The starting design was a 67-residue minibinder against the copper chaperone PCu(A)C from Streptomyces. All structures and outcomes described here were computed rather than measured, each effect being judged from a modelled interface.

Target sequence: MTLFTTRATDSTHTPSAARAALRSAAVPLLAGVLTLGCLTAWTATGNAGTPPRLRVTDGRILTASNTEVTAAFFTISNTGTTPDELTGVTGPAGLRAMVGRDVEVAEGAHRMEMAGAVTVPARGELRMAPTGVDVMVSPPPRLAPGDRLTFTLHFRDSGPVTVEAVAVRPGQLRP

Starting binder sequence: GRIEVDEDGVLRIYDDDDVRYAFLDEIDEEEYEDDDYFYFFVEDEDDGDEEPYRIKFSALLKALEAQ

Computed backbone of the complex, before any changes:
């Protein structure tokens, strides 16, 4: 006569259930601690974001071929992780400076529209060019190639930045 | 849109239903390369405001040759 006790209760061991629950909680807790630790280390190293860090270079202004308007161009680099916005430009007294965007109206012909604010991308640059964003200056100052003119670029977060633009002829518009 | 130069040397710029006119002074062709731009104003006949325009030199030459 063989009497075998049926082993039907392996899943109901109370000590094992408590340990299984503890193990089940350990994974999300460990993941939570690791996530918090990584975020804390990330923040402590200054990677949570930096304000815009702008540098304005390569300022150029075209010697005018007419008495009405000319254009100025700047390159604005931003090494910060937060974008900024160029909200305006101020030239010397007696000059009106306005930031514009081009709109192509025919092949090779563009109309300039006033831009409200122009983004300087995080970790990037805003490079002004004839086919894009530029600064319209009116009336055009009397300039010879090599002359320098001081402009103030106004940024939403970085505030005013004063730079010089060097006069060049239209055909010499290059870095 | 399109551009053309009429018999009087006036630049016409067609922008949808509008036509814009610009008088171009003598251009020193030696100062410009094909990819360079010429800047000018076009006056809005309704309010006299001036709108800044620019034209690629090669497009201007093409319009001059087509007349």
């Amino acid at each position: 006569m063989t009497l075998f006790t049926t082993r039907a209760t392996d899943s109901t061991h109370t000590p094992s259930a408590a340990r299984a629950a503890l193990r089940s909680a350990a994974v999300p807790l460990l993941a939570g601690v690791l996530t918090l630790g990584c975020l804390t280390a990330w923040t402590a190293t200054g990677n949570a974001g930096t304000p815009p860090r702008l540098r304005v270079t390569d300022g150029r202004i075209l010697t005018a071929s007419n008495t009405e308007v000319t254009a100025a161009f700047f390159t604005i680099s931003n090494t910060g992780t937060t974008p900024d916005e160029l909200t305006g430009v101020t030239g010397p007294a007696g000059l009106r400076a306005m930031v514009g965007r081009d709109v192509e109206v025919a092949e090779g012909a563009h109309r300039m529209e006033m831009a409200g604010a122009v983004t300087v991308p995080a970790r990037g640059e805003l490079r002004m060019a004839p086919t894009g964003v530029d600064v319209m200056v009116s009336p055009p100052p009397r300039l010879a190639p090599g002359d320098r003119l001081t402009f103030t670029l106004h940024f939403r977060d970085s505030g005013p930045v004063t730079v010089e633009a060097v006069a060049v002829r239209p055909g010499q518009l290059r870095p | 849109g399109r551009i053309e130069v009429d018999e009087d040397g006036v630049l016409r710029i067609y922008d949808d239903d509008d036509v814009r006119y610009a008088f171009l002074d003598e251009i020193d062709e030696e100062e410009y390369e094909d990819d360079d731009y010429f800047y000018f104003f076009v006056e809005d006949e309704d309010d006299g405001d001036e709108e800044p325009y620019r034209i690629k030199f090669s497009a201007l030459l093409k319009a001059l040759e087509a007349q």

The binder's fifth strand lay alongside a target strand, with backbone hydrogen bonds joining binder P52, R54 and K56 to target M112, H110 and G108, respectively. From the fourth strand, Y37 rested on target P130 and T131, Y39 on L62 and A71, and F41 on E68, V69 and S138. In a nearby loop, binder Y32 met target P170. Each variant was compared with the reference, the best design up to that point.

## Y to Q at position 53

Changing Y to Q at position 53 was predicted to impair binding. The tyrosine, on the fifth strand, had lain against target R111, and with glutamine the complex could not be modelled reliably. An aromatic face probably suited the arginine better than a flexible amide did. Tyrosine was retained.

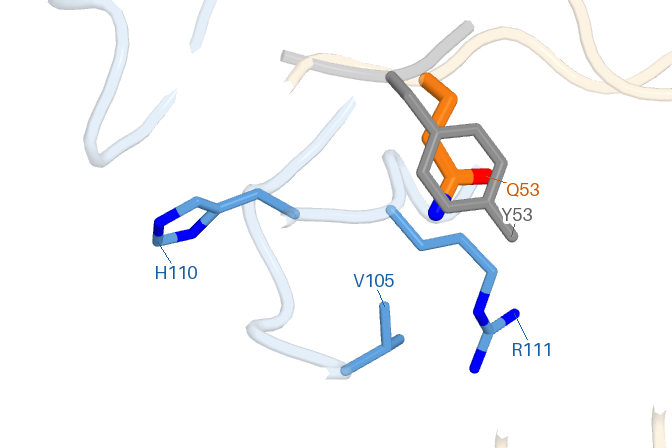
Y to Q at position 53, with the old side chain in gray, the new one in orange, and target V105, H110 and R111 in blue. In every panel, a dashed line is a polar contact in that particular model; the text counts only contacts that most of the models share.

## R to P at position 54

The variant carrying R to P at position 54 was expected to be a weaker binder and was dropped. Arginine had contacted target D102, H110, M112 and P130 and formed a salt bridge with D134; the variant had no dependable placement. Proline lacks an amide hydrogen and fits strands poorly, so it probably disrupted the backbone pairing with H110.

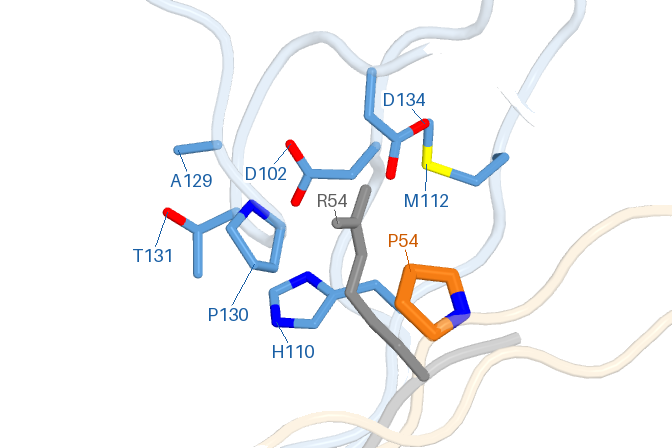
R to P at position 54, among target D102, H110, M112, P130 and D134.

## I to N at position 55

Substituting I to N at position 55 was predicted to impair binding severely, and isoleucine stayed. It had packed against target A109, whereas asparagine left the binder's position uncertain. A polar amide was presumably a poor replacement for a branched, nonpolar residue that favors strands.

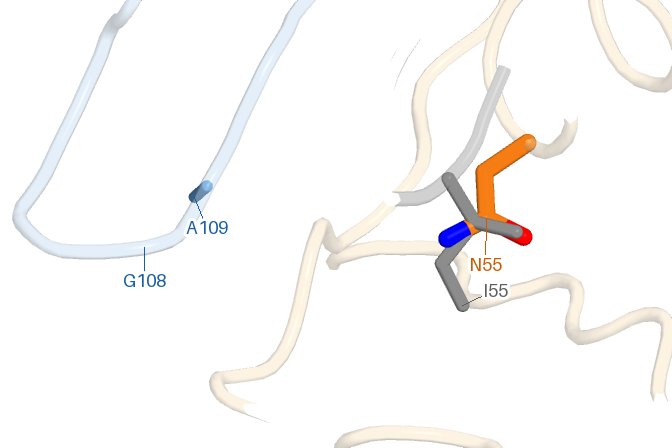
I to N at position 55, beside target G108 and A109.

## F to D at position 41

With F to D at position 41, predicted binding was about the same, and the reference stood. Aspartate still touched target V69 but gave up E68 and S138, while binder R54 lost its packing against target H110. This fourth-strand ring appeared dispensable despite its contacts.

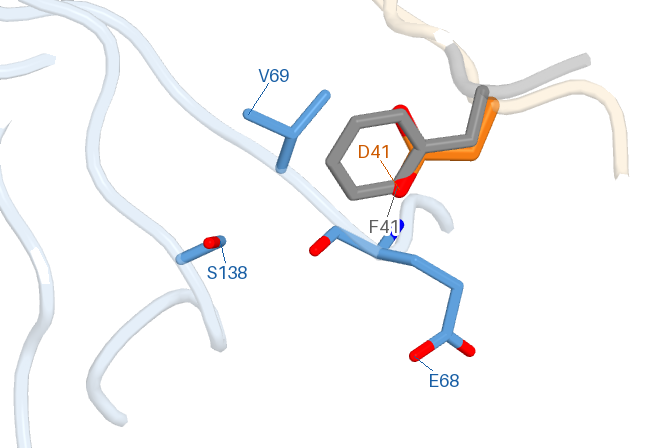
F to D at position 41, with target E68, V69 and S138.

## K to R at position 56

Exchanging K to R at position 56 made no appreciable difference to predicted binding and was not adopted. Both residues lay against target G108 and formed the same backbone hydrogen bond with it, which either long, basic residue could apparently supply.

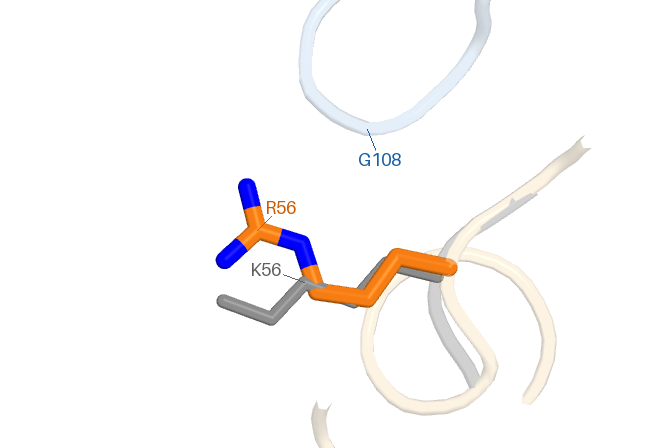
K to R at position 56, next to target G108.

## D to I at position 36

A weaker binder was expected from D to I at position 36, so aspartate remained. This loop residue had only grazed target P170 and G171, yet the variant could not be placed with confidence. Those contacts did not explain the loss, although aspartate may have helped shape the loop.

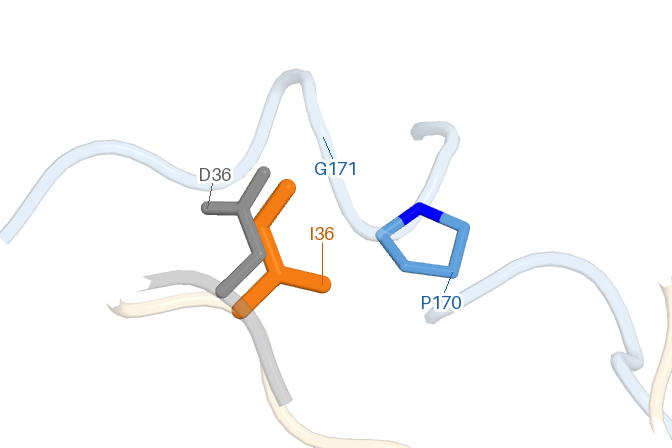
D to I at position 36, near target P170 and G171.

## R to L at position 54

The substitution R to L at position 54 was predicted to improve binding and entered the reference. Leucine gave up the contact with target D102, the salt bridge with D134 and a hydrogen bond to P130. It preserved the backbone pairing with H110 and the packing against H110, M112 and P130. Binder Y39 also gained contact with target M136, and binder Y53 with H110. Taken with the proline result, this suggested that an intact strand and nonpolar packing mattered more here than charge.

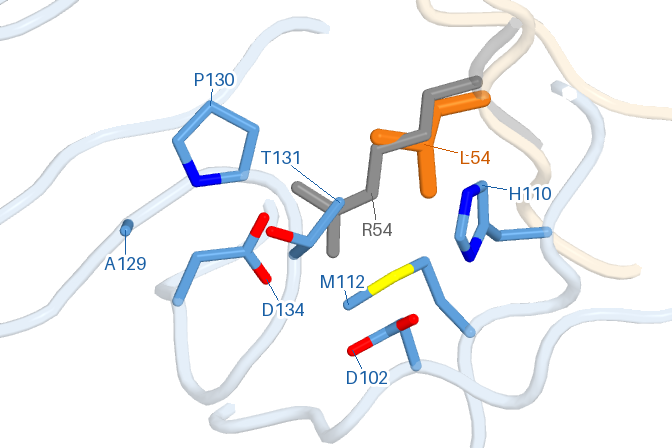
R to L at position 54, among target D102, H110, M112, P130 and D134.

## F to V at position 40

With F to V at position 40, the design was expected to be a stronger binder, and it became the reference. The fourth-strand phenylalanine had brushed target N66, E68 and V69; valine brushed only V69. Neighboring binder Y39 gained packing against target D134 but lost M136 and its hydrogen bond to N66, and binder Y32 lost a hydrogen bond to target S65. These mixed changes offered no clear explanation, though valine's preference for strands may have contributed.

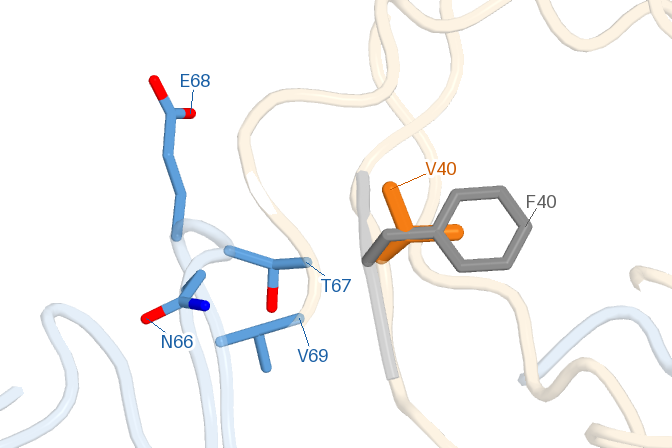
F to V at position 40, alongside target N66, T67, E68 and V69.

## Y to V at position 32

A far weaker binder was expected after Y to V at position 32, and the substitution was discarded. Tyrosine had reached from its loop to target P170; without it, no reliable arrangement emerged. Aromatic rings stack well on proline, and valine was probably too short to substitute.

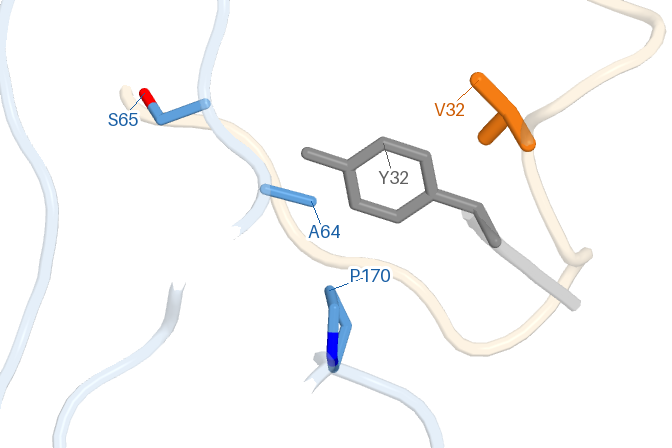
Y to V at position 32, laid onto the earlier design's pose, with target A64, S65 and P170.

## E to T at position 26

Predicted binding was essentially unchanged by E to T at position 26, so glutamate was kept. This loop position lost its backbone hydrogen bond to target N66, and threonine found no lasting partner. A new contact between binder E33 and target R174 may have compensated.

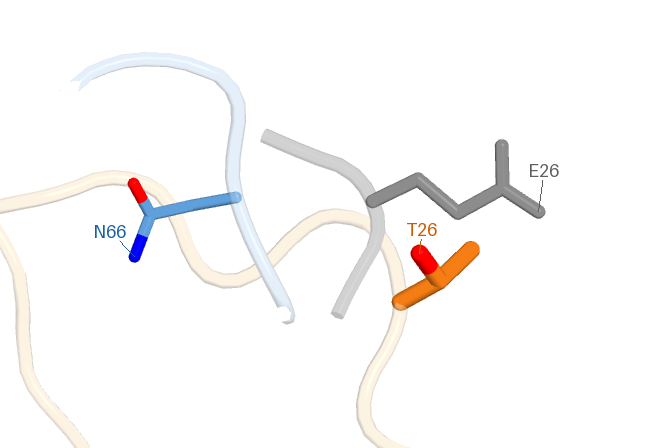
E to T at position 26, near target N66.

## P to A at position 52

The change of P to A at position 52 was predicted to be roughly neutral and was not carried forward. Alanine kept the backbone bond and packing with target M112 but lost M136, while binder Y39 traded packing against target L62 and D134 for M112. The strand pairing seemed to matter more than the proline ring.

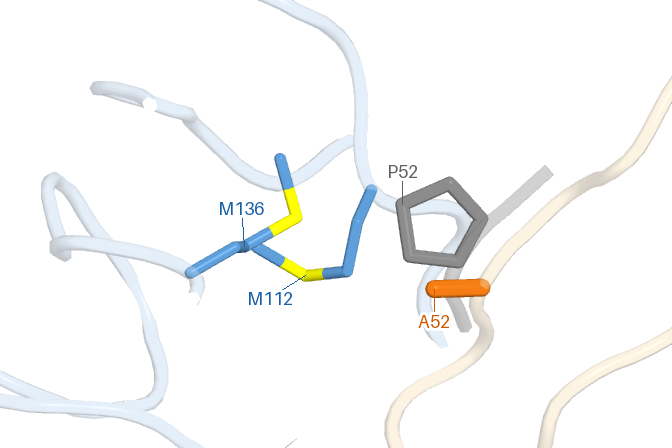
P to A at position 52, with target M112 and M136.

## Y to W at position 39

Introducing Y to W at position 39 was predicted to impair binding greatly, and tyrosine was retained. It had sat against target L62, V69, A71 and D134, hydrogen bonding to the last. Tryptophan kept V69 and A71 but exchanged the others for M112 and M136. Binder P52 and L54 also lost packing against target M136 and H110, respectively. The larger ring, lacking tyrosine's hydroxyl, may have both forfeited a polar anchor and crowded the adjacent strand.

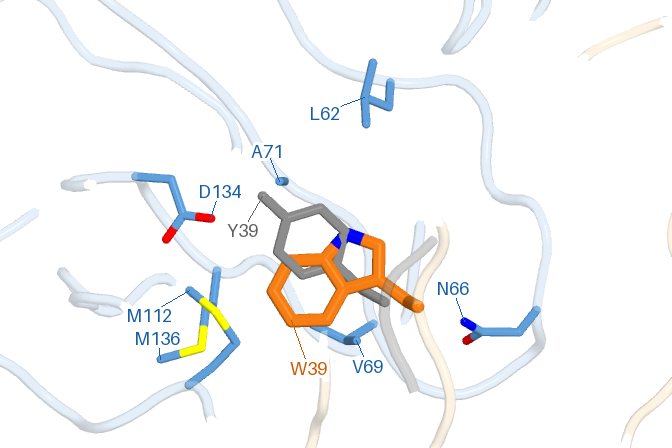
Y to W at position 39, amid target L62, V69, A71, M112, D134 and M136.

## Y to F at position 53

The variant with Y to F at position 53 was expected to be a stronger binder and replaced the reference. Phenylalanine maintained contact with target H110 and R111 and added V105, while binder E51 came to rest against R111. Read alongside the glutamine variant, this implied that the ring was the useful part, and that removing the hydroxyl suited the nonpolar valine.

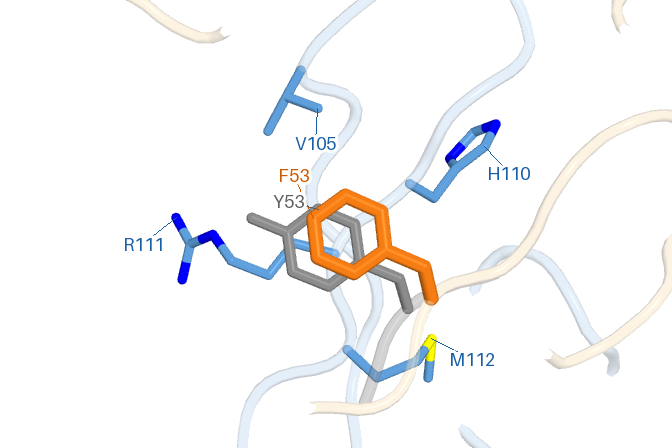
Y to F at position 53, facing target V105, H110, R111 and M112.

## R to M at position 2

Little changed in predicted binding with R to M at position 2, and the reference was kept. Both side chains, on the first strand, only skimmed target A106, consistent with a peripheral position.

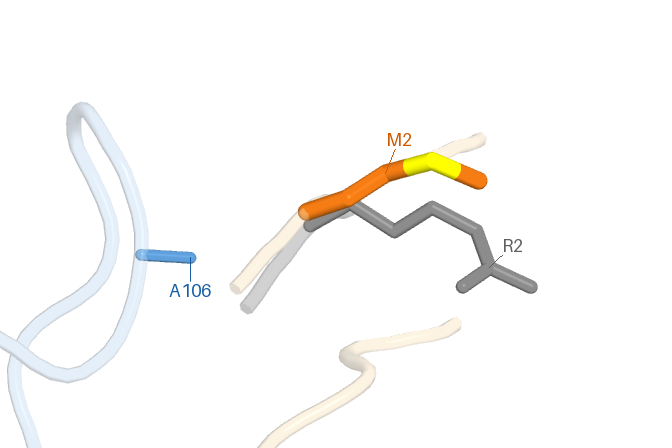
R to M at position 2, near target A106.

## E to F at position 29

Changing E to F at position 29 was predicted to improve binding, and the substitution was kept. Neither residue made steady contact with the target from this loop. However, hydrogen bonds returned between binder Y32 and target S65 and between binder Y39 and target N66, while binder E26 switched its hydrogen bonding from N66 to T67. The benefit was probably indirect, perhaps through a change in loop shape.

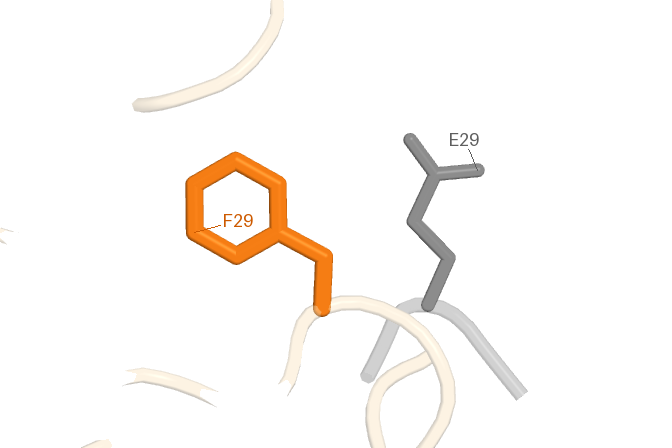
E to F at position 29, with no target residue close enough to be drawn.

## The resulting design

The best design combined R to L at position 54, F to V at position 40, Y to F at position 53 and E to F at position 29. It was expected to be a far stronger binder than the starting design, and its interface was modelled with confidence.

Final binder sequence: GRIEVDEDGVLRIYDDDDVRYAFLDEIDFEEYEDDDYFYVFVEDEDDGDEEPFLIKFSALLKALEAQ

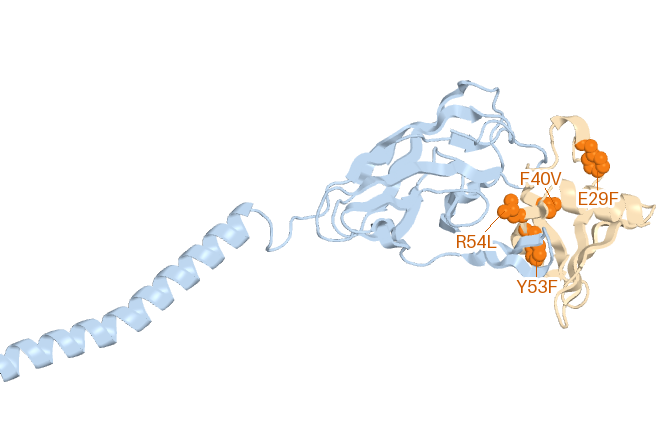
The final complex, with the target in pale blue, the binder in pale orange and the substituted side chains as orange spheres.

The predictions favored a binder strand whose backbone at positions 52, 54 and 56 paired with target M112, H110 and G108. Its preferred side chains were largely nonpolar: phenylalanine at 53 against target V105 and R111, leucine at 54 against M112 and P130, and isoleucine at 55 against A109. Beyond that strand, they favored tyrosine at 39, packing against target L62 and A71 and hydrogen bonding to D134, and tyrosine at 32 against P170. Binder V40, F29 and D36 were preferred despite little or no direct contact, while positions 2, 26, 41, 52 and 56 each tolerated the one alternative tried. The changes to avoid, by these predictions, were proline at 54, polar amides at 53 or 55, a bulkier ring at 39, and short branched replacements for the loop residues at 32 and 36.